Scientist: Which surface does this nanobody cover on its target, a TNase-like domain-containing protein from Alphaproteobacteria? Both chains are numbered sequentially, without antibody numbering.

Target: MRLFGIDAPEMDHPYGKQAKWAMVKLCKGHLITAEIVDEDAHGRTVARCLLPDGRDLSAELVKQGLALDWPKYSGGKYRGLETEGVRKKLWRAAVRQQGRAELWDKYPTAQQRRDNS

Starting nanobody: EVQLVESGGGLVQAGGSLRLSCAASGSSRPIKISRWYRQAPGKQRELVASIFSSGYIDYVDSVKGRFTISRDNAENTLYLQMNSLKPEDTAVYYCWDLYEGDDDEPYWGQGTQVTVSS

Predicted structure:
């Protein structure tokens, strides 16, 4: 399942684990309401997820600098919530939105370099 | 070529209603997402509402409960019902369509002016 309207780092990319843990922390002890929006190109369910107090999980991750707005899907809903410098911090997500994920291969993570050595 | 034409804009007093229409022509591909955007003088264009082919509908907070987006697929027409209008709703309103396909390029309408007087 993917969160509506945002682009979070992959688990094996920088900040991927931090984004996952932030989501775990936000959800701990709460019943989450999932509104099904669509299905992505890989058949994964896309949902808008709400805390019991009405906070939007996508919005909360963007506010924490752990995800980017993805205007194609959100319509620009979360752009104003982005932290300063986040597009540079999460550059892999930013280039993915531009259709340039091939740039990932030119700058492998430290884990990928160890695995390929 | 896909063409989107808005209509239904005009001058209305605060508290009034308008219904915007956006007629689409020139595509046999299924709609993926339709949206309304608006742009007030001196401001950036902003999202108003989205409707997805799944039936999911999303609004920005400032229009929730007052505006209703809908789509008539048989007429290939997108609507925005605007109730309880406020002067801050004054803007040029644009429809926006994204079709299923490999180019993923959205189409924009020309815009229709909505003016809400106090």
């Amino acid at each position: 399942m993917r969160l509506f309207g945002i682009d979070a780092p992959e688990m094996d990319h920088p900040y991927g684990k931090q984004a996952k843990w932030a989501m775990v922390k936000l959800c701990k002890g709460h019943l989450i309401t999932a509104e099904i929006v669509d299905e992505d190109a890989h058949g994964r369910t896309v949902a808008r997820c709400l805390l019991p107090d009405g906070r939007d999980l996508s919005a909360e991750l963007v506010k924490q600098g752990l995800a980017l707005d993805w205007p194609k899907y959100s319509g620009g809903k979360y752009r104003g919530l982005e932290t300063e410098g986040v597009r540079k911090k999460l550059w892999r997500a930013a280039v993915r939105q531009q259709g340039r994920a091939e740039l990932w291969d030119k700058y492998p993570t430290a884990q990928q370099r160890r695995d390929n050595s | 070529e896909v063409q989107l034409v808005e209509s239904g804009g005009g001058l209305v007093q605060a508290g009034g209603s308008l219904r915007l229409s956006c007629a689409a022509s020139g595509s046999s591909r299924p709609i993926k997402i339709s949206r309304w955007y608006r742009q007030a003088p001196g401001k950036q264009r902003e999202l108003v509402a989205s409707i997805f082919s799944s039936g999911y509908i999303d609004y920005v907070d400032s229009v929730k409960g007052r505006f209703t987006i809908s789509r008539d697929n048989a007429e290939n027409t997108l609507y925005l019902q605007m109730n309880s209008l406020k002067p801050e709703d004054t803007a040029v309103y644009y429809c926006w369509d994204l079709y299923e396909g490999d180019d993923d390029e959205p189409y924009w309408g020309q815009g229709t002016q909505v003016t809400v007087s106090s």

Colleague: It covers a strand around target Val37, nearby Phe4, and a helical stretch and loop from Lys72 to Lys77. All structures and binding outcomes here are computed, not measured.

Scientist: Each variant is compared with its parent, the best design so far. In CDR2, the binder's Phe52 packs against target Phe4 and Val37. What does Phe52→Ile do?

Colleague: It ranks lower. Ile52 only grazes Val37 and Asp38, and binder Tyr56 loses its hydrogen bond to target Glu35. The shorter, branched side chain probably cannot fill the ring's space.

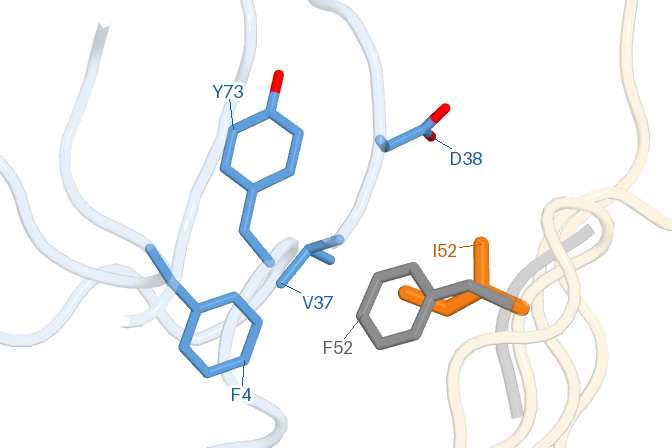
Phe52→Ile near target Phe4 and Val37, with the old side chain gray, the new one orange and target residues blue. Throughout, dashed lines are the polar contacts of just the one model drawn; a bond that most other predictions lack is treated as absent in the text.

Scientist: What about Phe52→Leu, against the same two residues?

Colleague: Predicted binding is much weaker, and no reliable pose emerges. Hydrophobicity alone seems insufficient here.

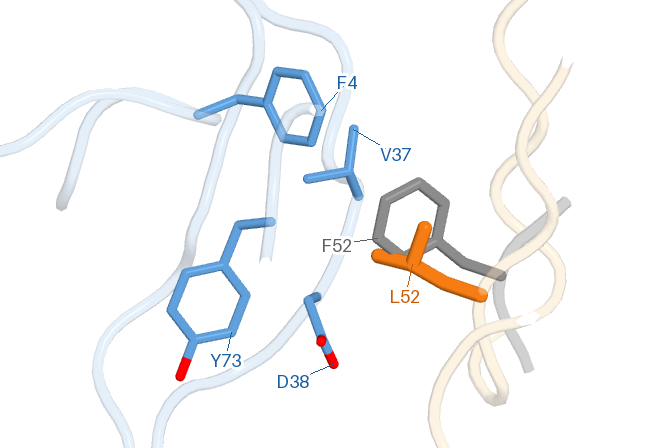
Phe52→Leu near target Phe4, Val37 and Asp38.

Scientist: And Phe52→Tyr, at that same contact?

Colleague: That ranks higher and becomes the parent. Tyr52 keeps the packing and adds a hydrogen bond to the backbone of target Tyr73, so its hydroxyl plausibly helps anchor the ring. Binder Lys32 also engages target Asp38 and Glu39, although binder Tyr37, Tyr56 and Asp58 each lose a polar contact.

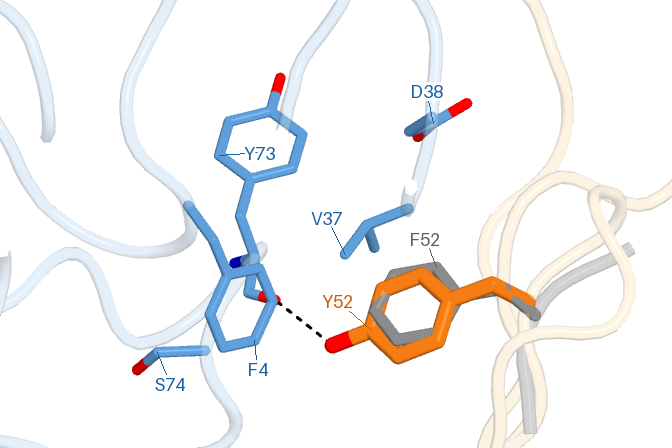
Phe52→Tyr among target Phe4, Val37 and Tyr73.

Scientist: Tyr52 now touches Phe4, Val37 and Tyr73, while neighbouring Ser53 just brushes target Asp38. How do Tyr52→Arg and Ser53→His fare together?

Colleague: The pair ranks far lower, with no dependable pose. A charge may sit badly against Phe4 and Val37, but this variant cannot separate the two changes.

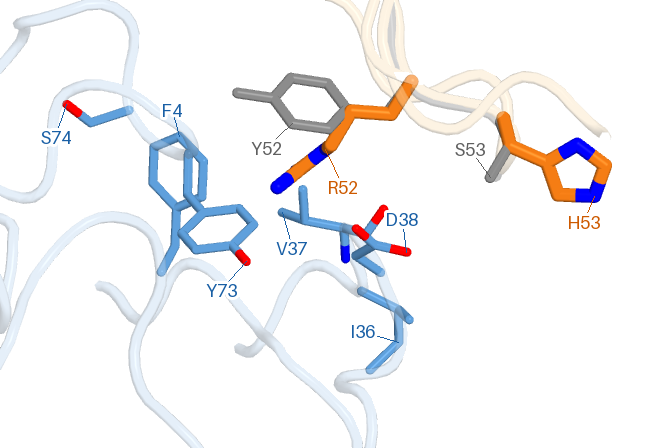
Tyr52→Arg and Ser53→His, laid onto the parent's pose near target Phe4, Val37 and Asp38.

Scientist: Asp58, also in CDR2, forms a salt bridge with target Lys77. What happens with Asp58→Trp?

Colleague: The modelled interaction gets much weaker. Trp58 makes only glancing contact with Lys77, and its bulk apparently cannot replace the charge pairing.

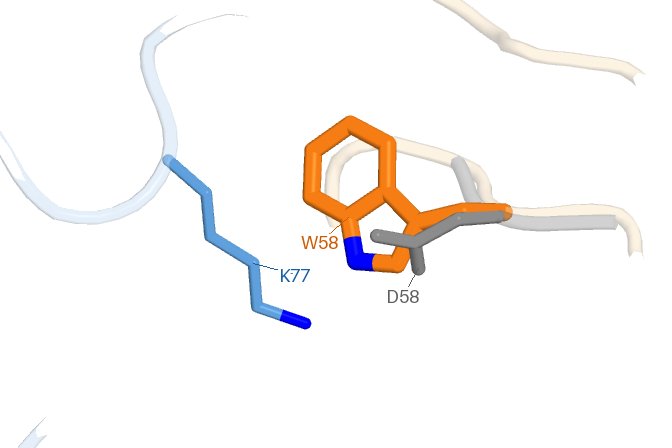
Asp58→Trp beside target Lys77.

Scientist: In CDR1, Arg35 hydrogen-bonds to the backbone of target Lys72 and Tyr73 and rests against Gly75. What of Arg35→Lys?

Colleague: It is predicted to bind far worse, and its placement becomes uncertain. Lysine keeps the charge, so what probably matters is arginine's broad guanidinium group, which can donate hydrogen bonds to several backbone carbonyls at once.

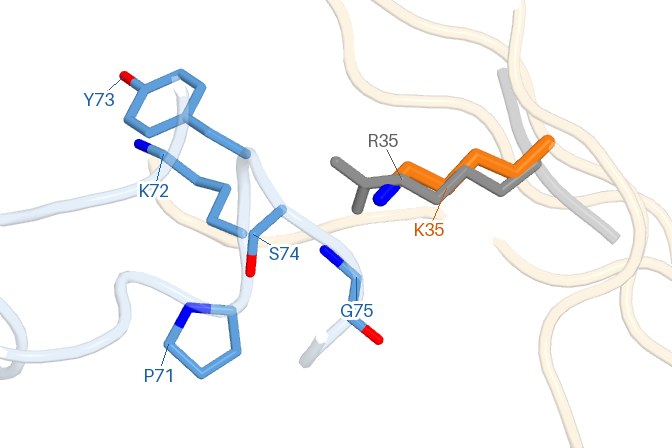
Arg35→Lys beside the target stretch from Pro71 to Gly75.

Scientist: Nearby in CDR1, Ile33 packs against target Tyr73. How does Ile33→Thr compare?

Colleague: It is predicted to strengthen binding and is carried forward. Thr33 itself hardly reaches target Asp38, and binder Lys32 loses its packing there. However, binder Ser53 gains a hydrogen bond to Asp38, and Ser54 packs against target Ile36 and bonds to its backbone. A smaller, polar residue may let CDR2 settle against the strand.

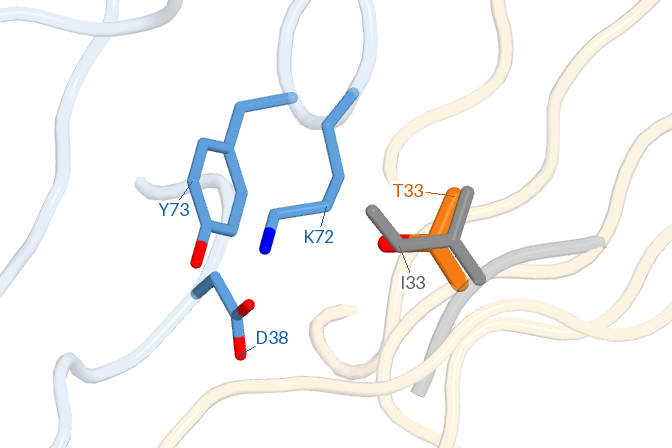
Ile33→Thr near target Asp38, Lys72 and Tyr73.

Scientist: Its neighbour Lys32 has a salt bridge to target Asp38 and a hydrogen bond to the Glu39 backbone. What does Lys32→Ser do?

Colleague: It ranks much lower. Ser32 has no lasting contact, and the new Ser53 and Ser54 contacts disappear. Binder Tyr37 and Tyr56 regain hydrogen bonds, but these do not compensate. This acidic stretch seems to favor a long, positive side chain.

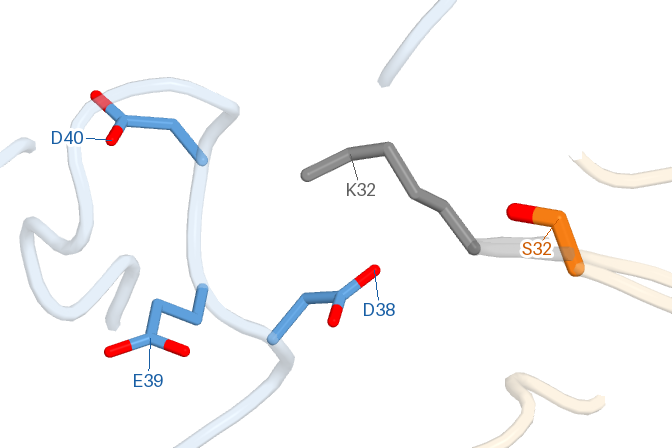
Lys32→Ser near target Asp38, Glu39 and Asp40.

Scientist: In CDR3, Asp104 bonds through its backbone to target Lys72, and both hydrogen-bonds to and packs against Tyr73. What about Asp104→Asn?

Colleague: The modelled interaction gets weaker. Asn104 keeps both hydrogen bonds but loses the packing, and binder Asp103 loses its salt bridge to Lys72. The negative charge may help hold the loop near that lysine.

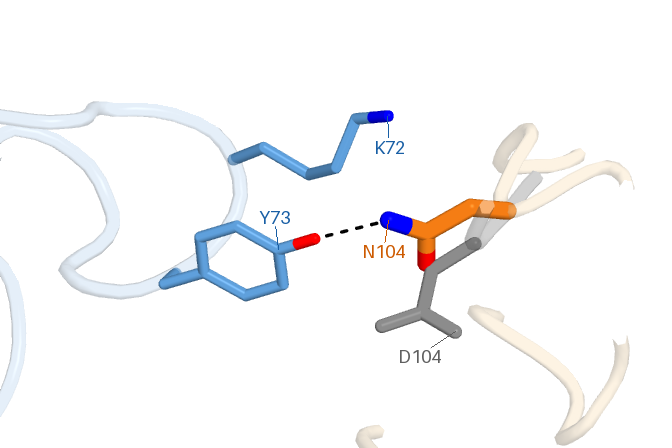
Asp104→Asn beside target Lys72 and Tyr73.

Scientist: Back at Lys32, with its bonds to Asp38 and Glu39, how does Lys32→Phe fare?

Colleague: It is predicted to weaken binding sharply, leaving no trustworthy pose. Phenylalanine, like serine, offers Asp38 no charge, and it probably suits these polar surroundings poorly.

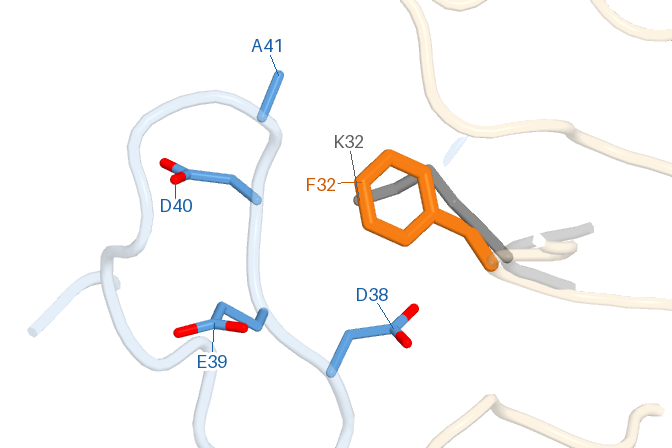
Lys32→Phe near target Asp38, Glu39 and Asp40.

Scientist: Suppose Tyr52→Ile comes with Asp58→Asn. The tyrosine contacts Phe4, Val37 and Tyr73, and the aspartate pairs with Lys77.

Colleague: That variant ranks far lower and has no settled pose. It removes both a ring and a charge. Isoleucine already ranks below phenylalanine at 52, but the asparagine's share is unknown.

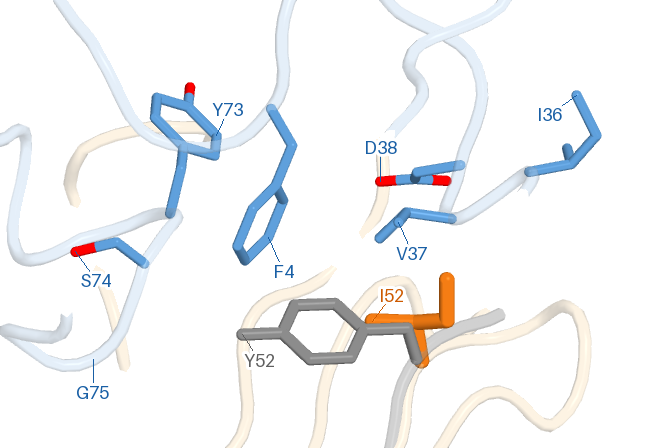
Tyr52→Ile, laid onto the parent's pose near target Phe4, Val37 and Tyr73.

Scientist: What about Tyr52→Asp with Asp104→Asn? Both old residues touch target Tyr73, with Tyr52 also on Phe4 and Val37, and Asp104 on Lys72.

Colleague: Predicted binding is far worse, with no convincing placement. Asn104 is unfavorable alone, and Asp52 would put a negative charge between hydrophobic residues and target Asp38, so both may contribute.

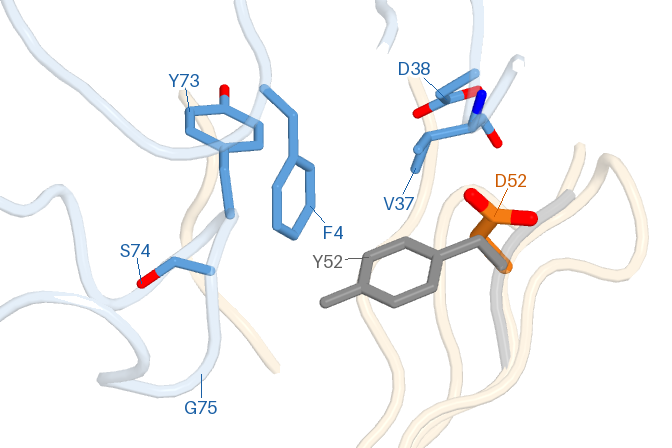
Tyr52→Asp, laid onto the parent's pose near target Phe4, Val37 and Asp38.

Scientist: And Tyr52→Arg alone, replacing the ring that meets Phe4, Val37 and Tyr73?

Colleague: It ranks much lower, again without a reliable pose, so this change does damage even without His53. Arginine can donate hydrogen bonds, but it probably cannot reproduce the ring's hydrophobic fit.

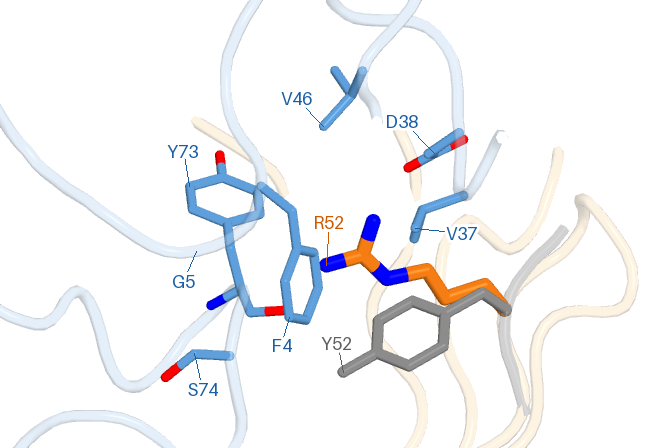
Tyr52→Arg, laid onto the parent's pose near target Phe4, Val37, Asp38 and Tyr73.

Scientist: In CDR3, Glu100 has no persistent target contact, and Pro106 only skims target Lys72. What do Glu100→Arg and Pro106→Asp do together?

Colleague: The modelled interaction gets stronger, and this becomes the parent. Arg100 forms a salt bridge with target Asp38, bonds to the Glu39 backbone and packs against Asp40, Ala41 and Tyr73. Asp106 makes no stable contact. Binder Lys32 gives up its bonds to Asp38 and Glu39, and Asp103 its bridge to Lys72, while Thr33 gains a hydrogen bond to Asp38 and Tyr56 packs against target Arg48. Reversing a negative charge beside an acidic stretch is a plausible explanation, though neither change is tested alone.

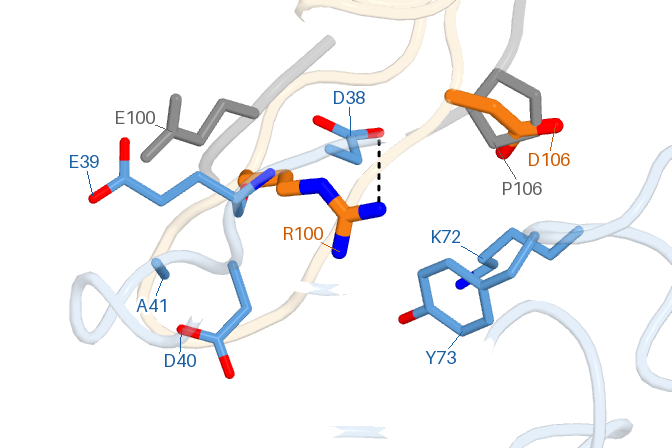
Glu100→Arg and Pro106→Asp, with target Asp38 to Ala41, Lys72 and Tyr73.

Scientist: Tyr56 in CDR2 now lies against Val37 and Arg48, and Arg100 spans Asp38 to Ala41 and Tyr73. What happens with Tyr56→Asp plus Arg100→Asn?

Colleague: The variant is predicted to bind much worse. Asp56 still touches Val37 and pairs with Arg48, but it sits close to the like charge of target Glu35. Asn100 has no lasting contact. Binder Lys32 returns to Asp38 and Glu39, yet Thr33 loses its hydrogen bond, Ser54 its Ile36 packing and Asp58 its salt bridge. Repulsion and the missing arginine could both matter.

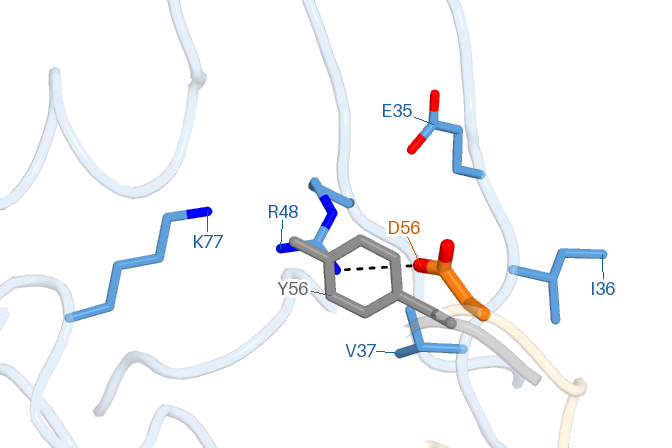
Tyr56→Asp near target Glu35, Val37 and Arg48.

Scientist: Thr33 hydrogen-bonds to target Asp38 in the parent. What does Thr33→Val do?

Colleague: It ranks lower. Val33 loses that bond and merely brushes target Lys72. Binder Arg100 stops packing against Asp40 and Tyr73, although Lys32 regains its bonds. Valine is nearly threonine's shape, which points to the hydroxyl and fits threonine also outranking isoleucine.

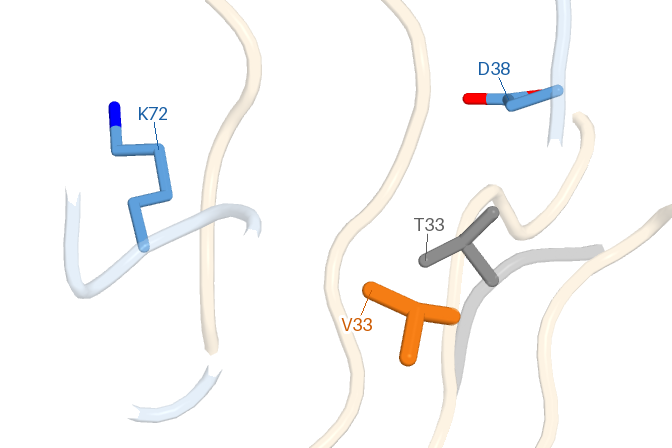
Thr33→Val near target Asp38 and Lys72.

Scientist: How about Tyr52→Leu in this parent, where the tyrosine still packs on Phe4 and Val37 and bonds to Tyr73?

Colleague: The modelled interaction weakens greatly. Leu52 keeps the packing partners but cannot bond to the Tyr73 backbone, and binder Ser54 no longer packs against Ile36. Since leucine also falls far below phenylalanine, the ring's shape probably matters as well as the hydroxyl.

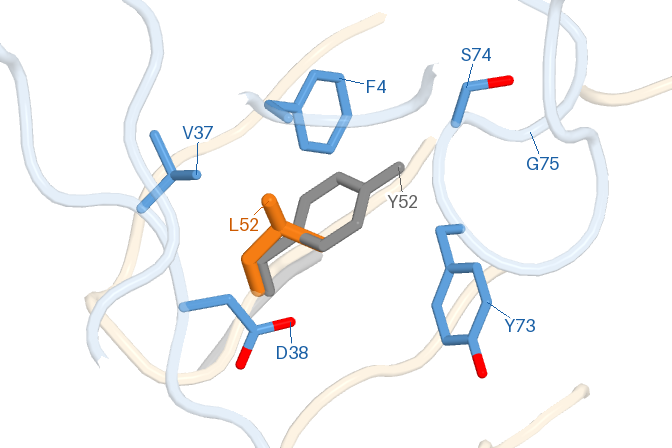
Tyr52→Leu among target Phe4, Val37 and Tyr73.

Scientist: Asp104 still contacts target Lys72 and Tyr73. What comes of Asp104→His?

Colleague: It is predicted to weaken binding. His104 keeps the backbone bond to Lys72 and packs against target Ala41, but loses Tyr73. Binder Arg100 loses its packing on Asp40 and Tyr73, while Tyr52 gains a bond to the backbone of target Ser74. As with asparagine, removing the acid may unsettle CDR3.

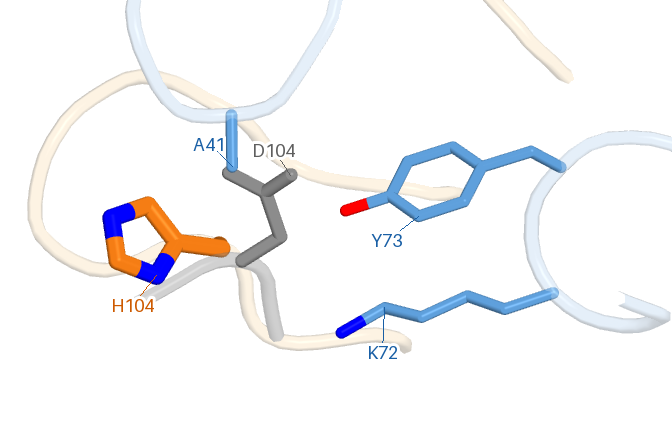
Asp104→His near target Ala41, Lys72 and Tyr73.

Scientist: Which design comes out best overall?

Colleague: The one carrying Ile33→Thr, Phe52→Tyr, Glu100→Arg and Pro106→Asp. It ranks far higher than the start, and its interface is predicted with confidence.

Final nanobody: EVQLVESGGGLVQAGGSLRLSCAASGSSRPIKTSRWYRQAPGKQRELVASIYSSGYIDYVDSVKGRFTISRDNAENTLYLQMNSLKPEDTAVYYCWDLYRGDDDEDYWGQGTQVTVSS

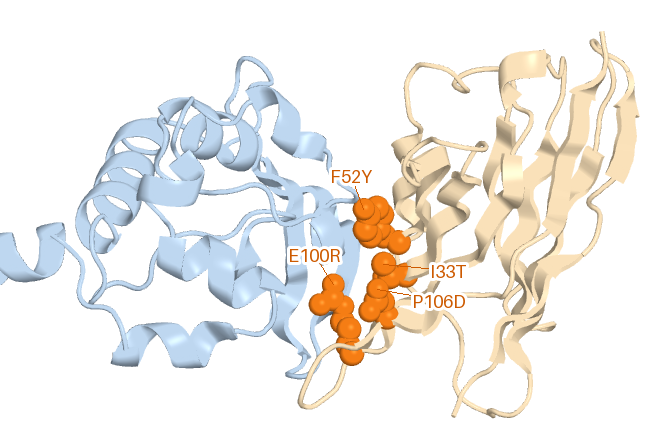
The whole final complex, with the target pale blue, the binder pale orange and the side chains that differ from the start as orange spheres.

Scientist: So what does this target want from a binder?

Colleague: The predictions favor an aromatic ring at binder position 52, ideally tyrosine, covering target Phe4 and Val37 and bonding to the Tyr73 backbone. They favor arginine at 35 for the backbone from Pro71 to Tyr73, aspartate at 58 opposite Lys77, and aspartate at 104 beside Lys72 and Tyr73.

Around target Asp38, they favor hydroxyls, from binder Thr33 and Ser53, and a long positive side chain. Lys32 supplies that charge in earlier parents and Arg100 in the best design, though the arginine's contribution is never isolated. Binder Ser54 and Tyr56 cover the strand at Ile36 and Val37, while Leu47 rests on target Gly75 and Leu98 on Lys72 and Tyr73.

The predictions argue against aliphatic or charged residues at 52, hydrophobic ones at 33, and removing the charge at 32, 58 or 104. Even lysine for Arg35 ranks far lower, so shape and hydrogen-bond geometry appear to matter alongside charge.